The target is the CRISPR-associated endoribonuclease Cas2 from a Planctomycetaceae bacterium.

Target sequence: MSVWIAAYDIADDKRRSRVASVLLRLGQRIQDSVFVLHLEPEDLPALRLELGAELARDDLFDLYPVDQRGHRSQWRWQRPIDEYNPVIDLD

Starting antibody Fv, numbered sequentially along each chain: VH: EVQLQQSGAELVKPGASVKLSCTASGFTFTDYFLHWVKQRPEQGLEWIGRIIFGYGITKYDPKFQGKATITADTSSNAAYLQLSSLTSEDTAVYFCARLDPKSNYWGQGTLVTVSS VL: DIVLTQSPASLAVSLGQRATISCRASESLDDSSAEFMHWYQQKPGQPPKLLIYRADTLESGIPTRFSGSGSRTDFTLTINPVEADDVATYYCQQNDIFSSAFGGGTKLEIK

A model of the two together, with the target as the first chain:
Amino acid sequence: MSVWIAAYDIADDKRRSRVASVLLRLGQRIQDSVFVLHLEPEDLPALRLELGAELARDDLFDLYPVDQRGHRSQWRWQRPIDEYNPVIDLD
Amino acid sequence: EVQLQQSGAELVKPGASVKLSCTASGFTFTDYFLHWVKQRPEQGLEWIGRIIFGYGITKYDPKFQGKATITADTSSNAAYLQLSSLTSEDTAVYFCARLDPKSNYWGQGTLVTVSS
Amino acid sequence: DIVLTQSPASLAVSLGQRATISCRASESLDDSSAEFMHWYQQKPGQPPKLLIYRADTLESGIPTRFSGSGSRTDFTLTINPVEADDVATYYCQQNDIFSSAFGGGTKLEIK
């Protein structure tokens, strides 16, 4: 399992809501349009297909992998996010 | 228009294997989810698994792990369901389908009858 | 894995009356669960036909007497008024990038 940051800029309210719903299944919202995702390698193609069905030509969507060094070095100014429980059952 | 054409009915003996096919037409070659669904006579629908057609990545319901194998051949635009170690419990109609709400299409179903 | 429990298993309704079919999911991660819940109609000898997707959105060509509602773990299909053509088995489905599951089905009959 790997950690990703997803960020988007989607003007249409319905498309934005649907994209957010997909991402909520995979992780947590940390900003209005930014999510931390927890993915197995085989889930990335499935996520891309699901998002491709929702995104329009003028929408922006980015995914950035965060390795363990990067994740441990994160800095945040907000309420503490719930800890990523290492024993969370993701199946 | 999108069509999913399935192979013909199969009559097989217990312990054998069978391979069913599902050929897609009427859409641009792109990656998509293709699902297989089982329905025993007079019974409900059971999801077997799916494949991401362009990638070959599969997921299965745990009940079908080891029983079912889903493969695809992008050159022939076909997906396959192989069922092994057949028993009477495998007698059913098997559907291939696209289950995305924007692209919801079902094949006509293939009857597999397991008879001794 | 998500288990979907439909109730009732069979339902007999007079023509012109309301039919209500329930689907309960074994788990929900959040309020977005509706985005992955769908309803199908199946008549004998035919593949299933999509009626309602994302809990409450009517598929093209489906009569407005069909409607869906619900959130989180509890979802409902309503047929009002019931017509003779509605004799069929109805299935709820949860479908996301991880897996899919179908409810056990509800047979609708005219009494």

All structures and binding effects described here are model predictions, not experimental findings.

## Candidate 1: light 35

Relative to the starting design, our first reference, changing light glutamate 35 to aspartate is predicted to leave binding about the same. The shorter acid still rests against target Ser21 and adds a hydrogen bond to it. Meanwhile, heavy Lys102 loses its salt bridge with target Glu54, which may offset the gain. We keep the reference.

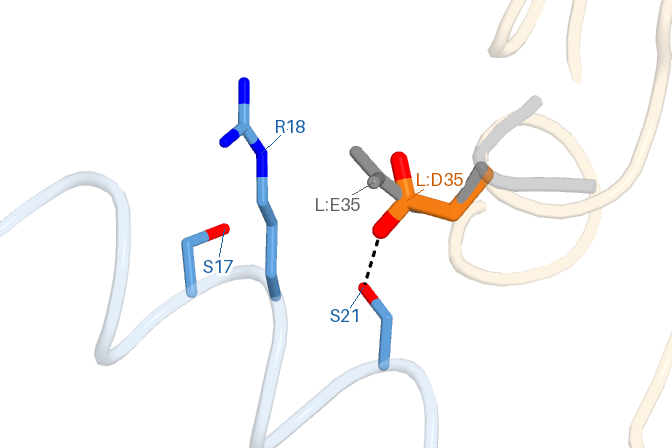
Light glutamate 35 to aspartate, with the old side chain in gray, the new one in orange, and target Ser17, Arg18 and Ser21 in blue. These views use one predicted model apiece and draw its polar contacts as dashes; the description keeps to bonds found in a majority of the models.

## Candidate 2: light 94

The light glutamine 94 to aspartate variant is predicted to bind better. Glutamine only grazes target Arg25, whereas aspartate forms a salt bridge with it, the likely source of the gain. Elsewhere, heavy Pro101 settles against target Ala53, and heavy Lys102 loses its bridge to target Glu54. This becomes the reference.

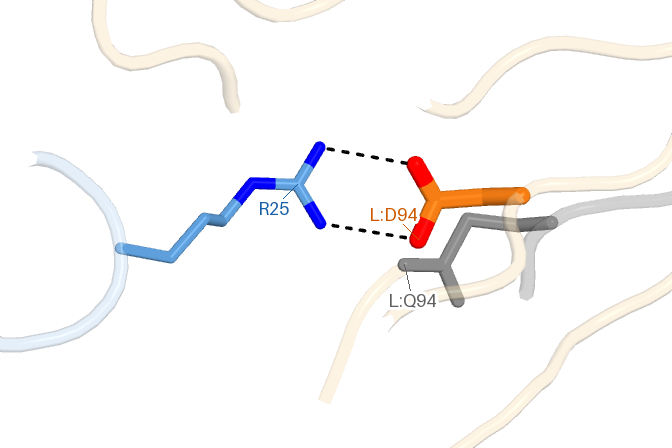
Light glutamine 94 to aspartate, with target Arg25.

## Candidate 3: heavy 52

For heavy isoleucine 52 to aspartate, the model expects binding to fall sharply. Isoleucine lies against target Pro45 and Ala46, and the variant cannot be placed on the target with confidence. These nonpolar side chains offer a carboxylate nothing in return for shedding its water, which may explain the loss. The reference stands.

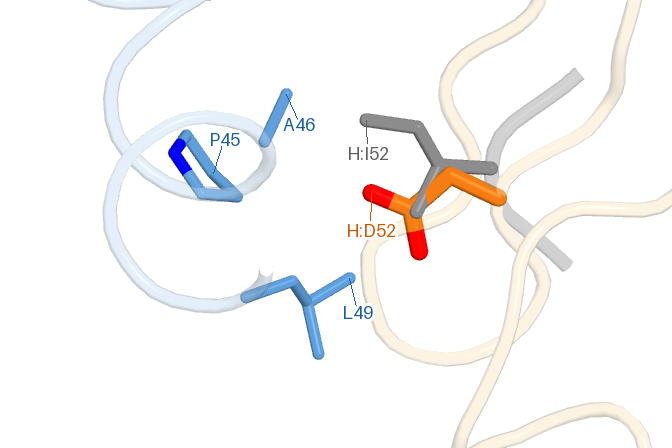
Heavy isoleucine 52 to aspartate, with target Pro45, Ala46 and Leu49.

## Candidate 4: heavy 52, light 29, 32 and 97

This candidate combines heavy isoleucine 52 to tryptophan with light leucine 29 to aspartate, serine 32 to isoleucine and isoleucine 97 to leucine. Its predicted binding is far worse than the reference's.

In the reference, heavy Ile52 contacts target Pro45 and Ala46, light Leu29 meets target Arg25, and light Ser32 meets target Ser21. Light Ile97 sits among target Leu26, Ala46, Leu47 and Glu50. The variant has no reliable pose. Larger or differently branched side chains may fit poorly, but we cannot single out one change, and we keep none.

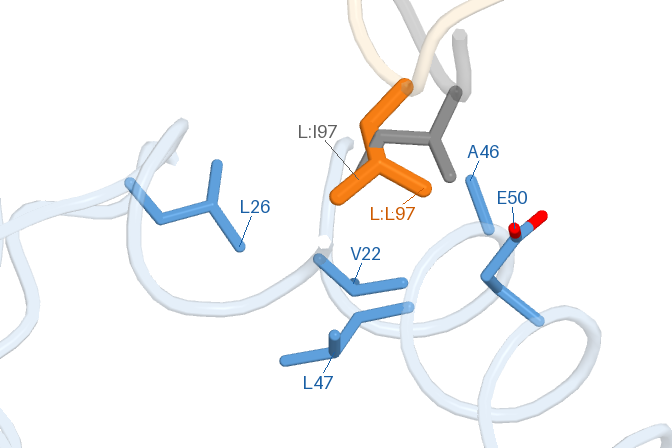
Light isoleucine 97 to leucine, with target Val22, Leu26, Ala46, Leu47 and Glu50.

## Candidate 5: heavy 101

The heavy proline 101 to valine variant is expected to bind about equally well. Proline rests on target Ala53, while valine only brushes target Glu50 and Glu54. The Ala53 contact seems to contribute little. Proline stays.

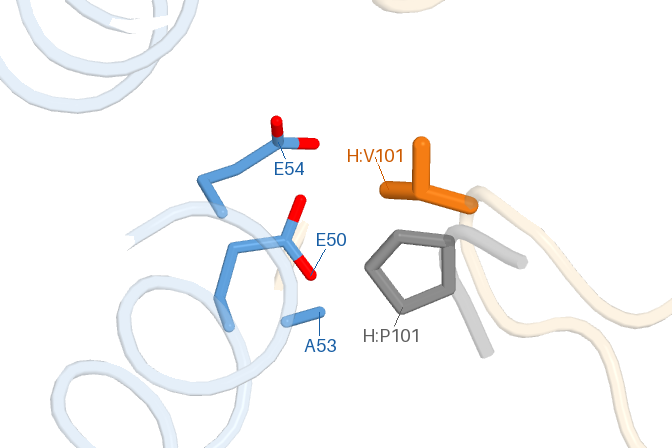
Heavy proline 101 to valine, with target Glu50, Ala53 and Glu54.

## Candidate 6: heavy 101

For heavy proline 101 to threonine, the model expects binding to hold. Threonine preserves the contact with target Ala53 and hydrogen-bonds to target Glu50. A new hydrogen bond may simply replace one made with water, for little net gain. The reference is unchanged.

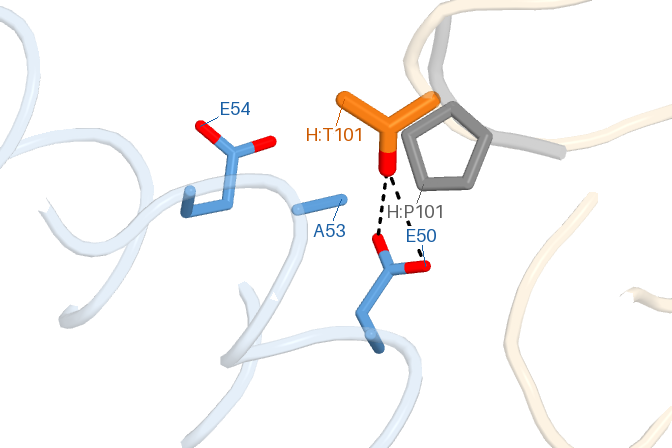
Heavy proline 101 to threonine, with target Glu50, Ala53 and Glu54.

## Candidate 7: light 96

Relative to the reference, changing light aspartate 96 to phenylalanine gives far better predicted binding. Aspartate forms a salt bridge with target Arg25, whereas the ring lies against target Val22, Arg25 and Leu26. Covering this largely nonpolar patch is probably worth more than the bridge, especially as light Asp94 already pairs with the arginine.

Light Phe98 also reaches target Leu39, while heavy Pro101 leaves target Ala53 and light Ile97 leaves target Leu26. This is the new reference.

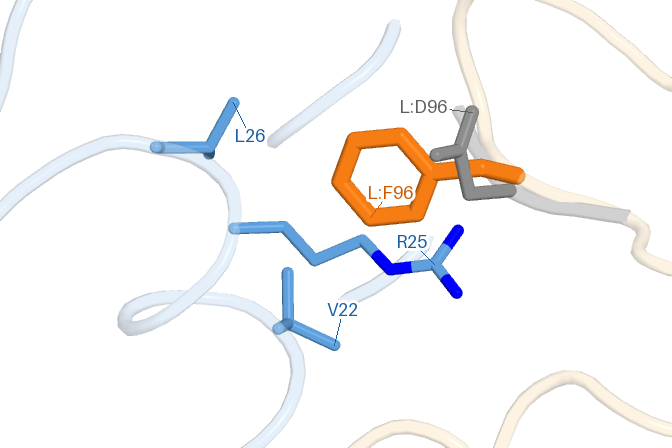
Light aspartate 96 to phenylalanine, with target Val22, Arg25 and Leu26.

## Candidate 8: light 98

The light phenylalanine 98 to glutamate variant is predicted to bind far worse. The ring contacts target Leu26, Leu39 and Asp43. Glutamate gives up that packing and brings a negative charge close to Asp43, so lost burial and repulsion probably act together. Light Glu35 also stops packing against target Arg18. We discard the change.

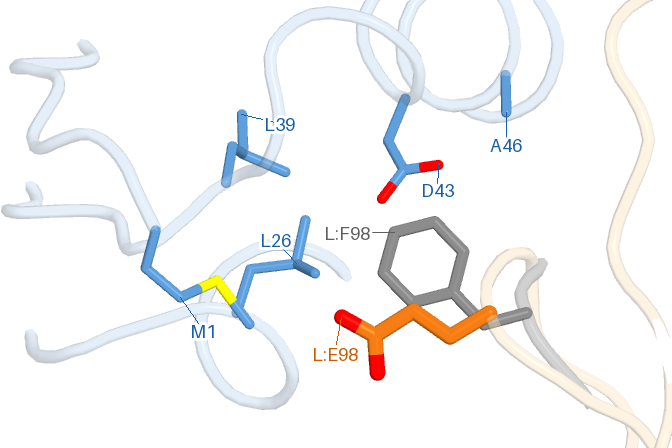
Light phenylalanine 98 to glutamate, with target Leu26, Leu39 and Asp43.

## Candidate 9: light 29, 35, 94 and 98

For light leucine 29 to aspartate, glutamate 35 to aspartate, aspartate 94 to lysine and phenylalanine 98 to lysine together, the model expects binding to fall.

Light 29 loses its faint contact with target Arg25. Light Asp35 hydrogen-bonds to target Ser21 but lacks the glutamate's salt bridge to target Arg18. Light Lys94 replaces a bridge to target Arg25 with a like charge, and light Lys98 trades ring packing for a bridge to target Asp43. Heavy Ile57 gains contact with target Glu42, and light Ile97 with target Leu26. Repulsion and lost packing plausibly outweigh the gains, though the effects cannot be separated. The reference stands.

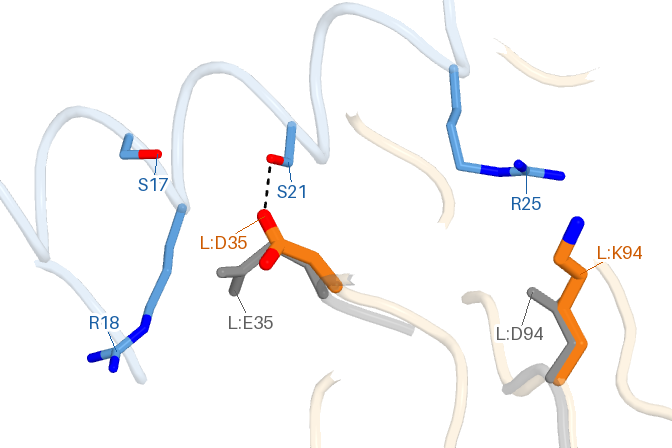
Light glutamate 35 to aspartate and aspartate 94 to lysine, with target Arg18, Ser21 and Arg25.

## Candidate 10: heavy 50

Against the reference, heavy arginine 50 to proline has far worse predicted binding. Arginine only skims target Ala46 and proline makes no lasting contact, too small a difference to explain the result. Proline may distort the backbone at the base of CDR-H2. Consistent with a wider shift, light Ile97 loses target Leu47, and light Phe98 exchanges target Leu39 for Ala46. Arginine stays.

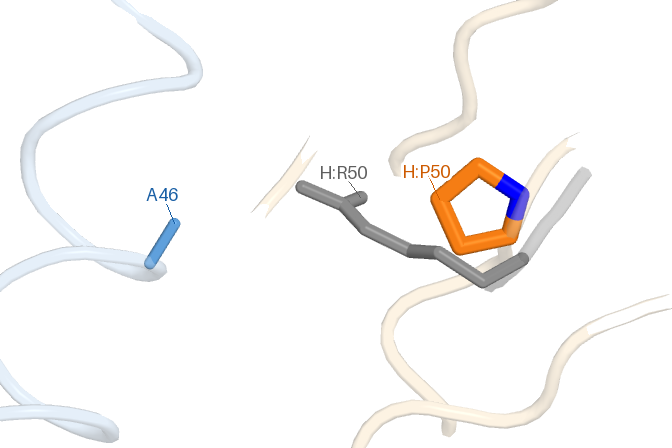
Heavy arginine 50 to proline, with target Ala46.

## Candidate 11: heavy 59

The heavy lysine 59 to glutamine variant is expected to bind worse. Lysine forms a salt bridge with target Asp43, which neutral glutamine hardly reaches. This acidic part of the target appears to reward a positive charge, and we keep lysine.

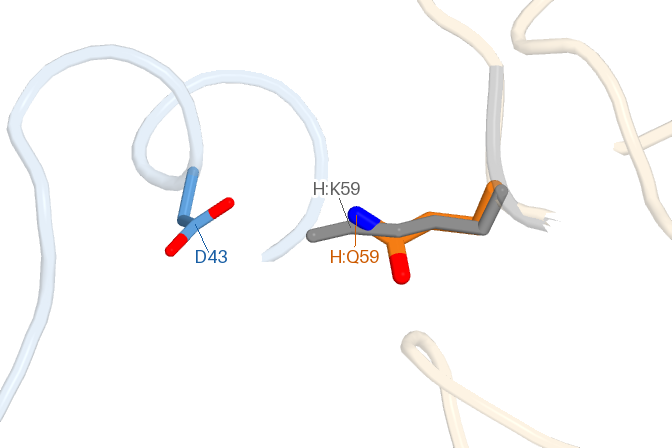
Heavy lysine 59 to glutamine, with target Asp43.

## Candidate 12: light 35

For light glutamate 35 to glutamine, the model expects binding to hold. Glutamine still lies against target Arg18 and Ser21 but gives up the salt bridge to Arg18. Salt bridges evidently differ in value, and this one seems dispensable. The reference is unchanged.

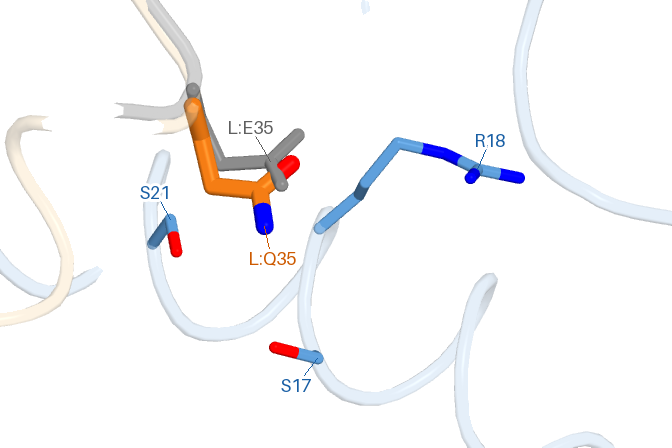
Light glutamate 35 to glutamine, with target Ser17, Arg18 and Ser21.

## Candidate 13: heavy 29 and 57, light 30 and 98

This candidate joins heavy phenylalanine 29 to serine and isoleucine 57 to valine with light aspartate 30 to asparagine and phenylalanine 98 to leucine. It is predicted to bind better than the reference.

Heavy 29 makes no lasting target contact in either form. Heavy Val57 gives up packing against target Pro45 and only grazes Glu42. Light Asn30 settles against target Leu24, which aspartate merely brushed, perhaps because a neutral amide is easier to bury. Light Leu98 retains target Leu26 and Asp43 but loses Leu39. The contacts do not clearly explain the gain, and no single change can take credit. All four enter the reference.

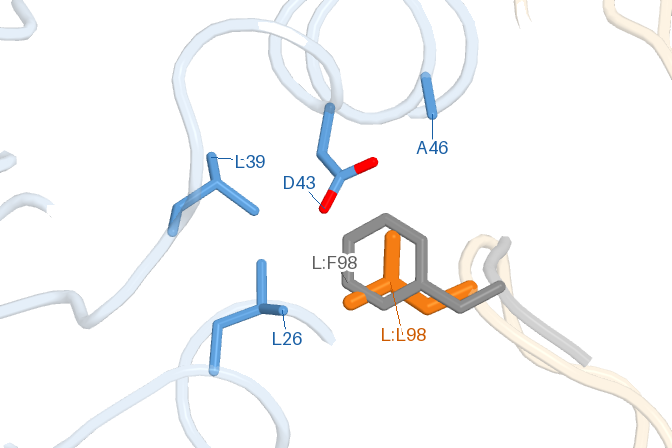
Light phenylalanine 98 to leucine, with target Leu26, Leu39 and Asp43.

## Candidate 14: light 98

The light leucine 98 to proline variant is predicted to bind far worse. Leucine contacts target Leu26 and Asp43, while proline holds no steady contact, and light Glu35 loses its bridge to target Arg18. Proline probably lacks the reach and may also bend CDR-L3. Leucine stays.

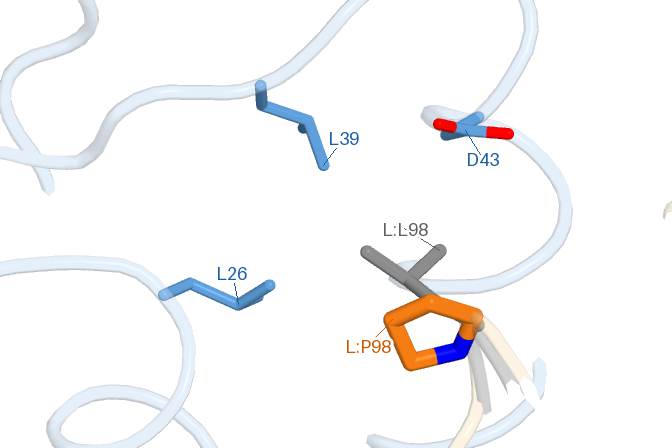
Light leucine 98 to proline, with target Leu26, Leu39 and Asp43.

## Candidate 15: light 33

For light serine 33 to glycine, the model expects binding to fall steeply. The serine has no persistent target contact, yet the variant has no dependable pose, so contacts cannot explain this. Glycine may loosen CDR-L1, whose neighboring residues do meet the target. We keep serine.

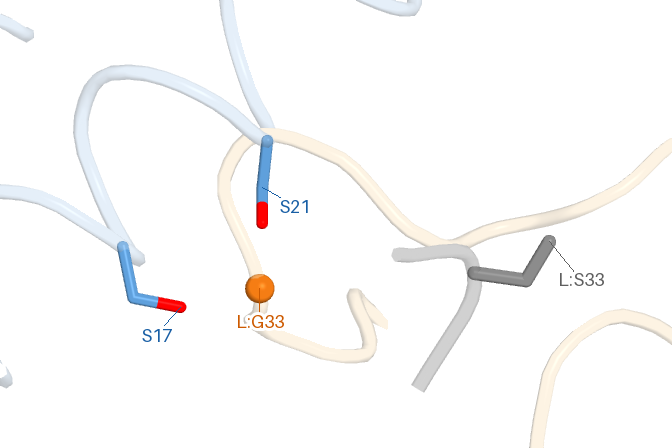
Light serine 33 to glycine, laid onto the reference pose, with target Ser17 and Ser21.

## Candidate 16: heavy 31, light 35, 97 and 98

Here heavy aspartate 31 to asparagine accompanies light glutamate 35 to tryptophan, isoleucine 97 to methionine and leucine 98 to tyrosine. Predicted binding is far worse than for the reference.

In the reference, heavy Asp31 grazes target Leu49, and light Glu35 meets target Arg18 and Ser21. Light Ile97 contacts target Ala46, Leu47 and Glu50, and light Leu98 contacts target Leu26 and Asp43. The variant cannot be placed confidently. Crowding is plausible, but the cause is unresolved, and we keep none of the changes.

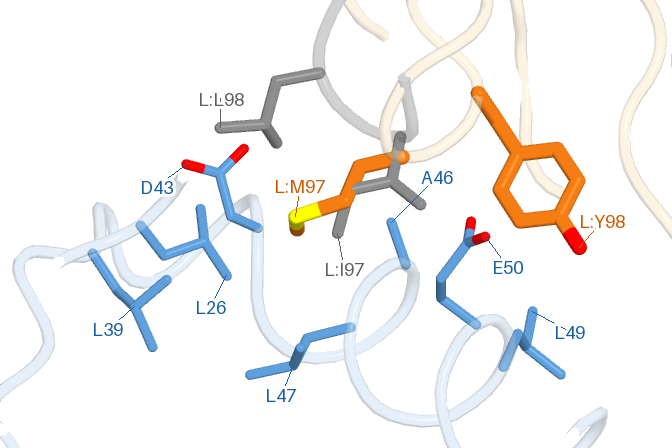
Light isoleucine 97 to methionine and leucine 98 to tyrosine, with target Leu26, Asp43, Ala46, Leu47 and Glu50.

## What the predictions favor

The best design is candidate 13, with a confidently modelled interface and far better predicted binding than the start. It carries heavy Ser29 and Val57, and light Asn30, Asp94, Phe96 and Leu98.

Final sequence: VH: EVQLQQSGAELVKPGASVKLSCTASGFTSTDYFLHWVKQRPEQGLEWIGRIIFGYGVTKYDPKFQGKATITADTSSNAAYLQLSSLTSEDTAVYFCARLDPKSNYWGQGTLVTVSS VL: DIVLTQSPASLAVSLGQRATISCRASESLNDSSAEFMHWYQQKPGQPPKLLIYRADTLESGIPTRFSGSGSRTDFTLTINPVEADDVATYYCQDNFILSSAFGGGTKLEIK

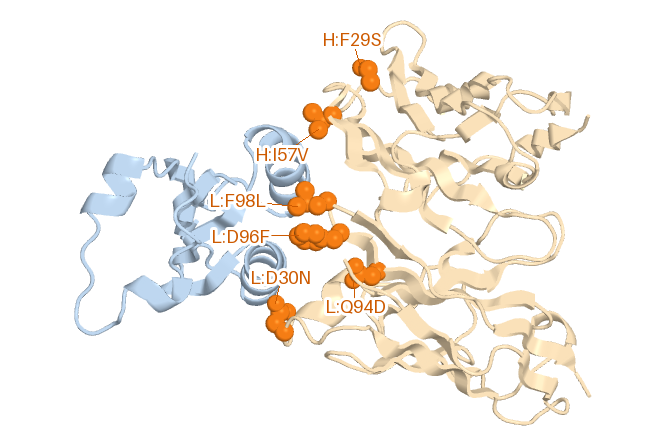
The final complex, with the target in pale blue, the binder in pale orange, and side chains that differ from the start as orange spheres.

The predictions favor nonpolar cover for the target's helices. Light 96 suits an aromatic ring over target Val22, Arg25 and Leu26, and light 98 suits leucine or phenylalanine against target Leu26. Heavy Ile52 covers target Pro45 and Ala46. Heavy Phe33 and Tyr55 and light Phe36 and Ile97 add further packing, though none is tested alone.

Charge is favored at two sites: an acid at light 94 for target Arg25, and lysine at heavy 59 for target Asp43 and, in the final design, Glu42. Light 35 and heavy 101 tolerate the modest substitutions tried.

The predictions argue against acids at heavy 52 or light 96 and 98, proline at heavy 50 or light 98, and glycine at light 33. Even a residue that scarcely meets the target may be needed to hold its neighbors in place.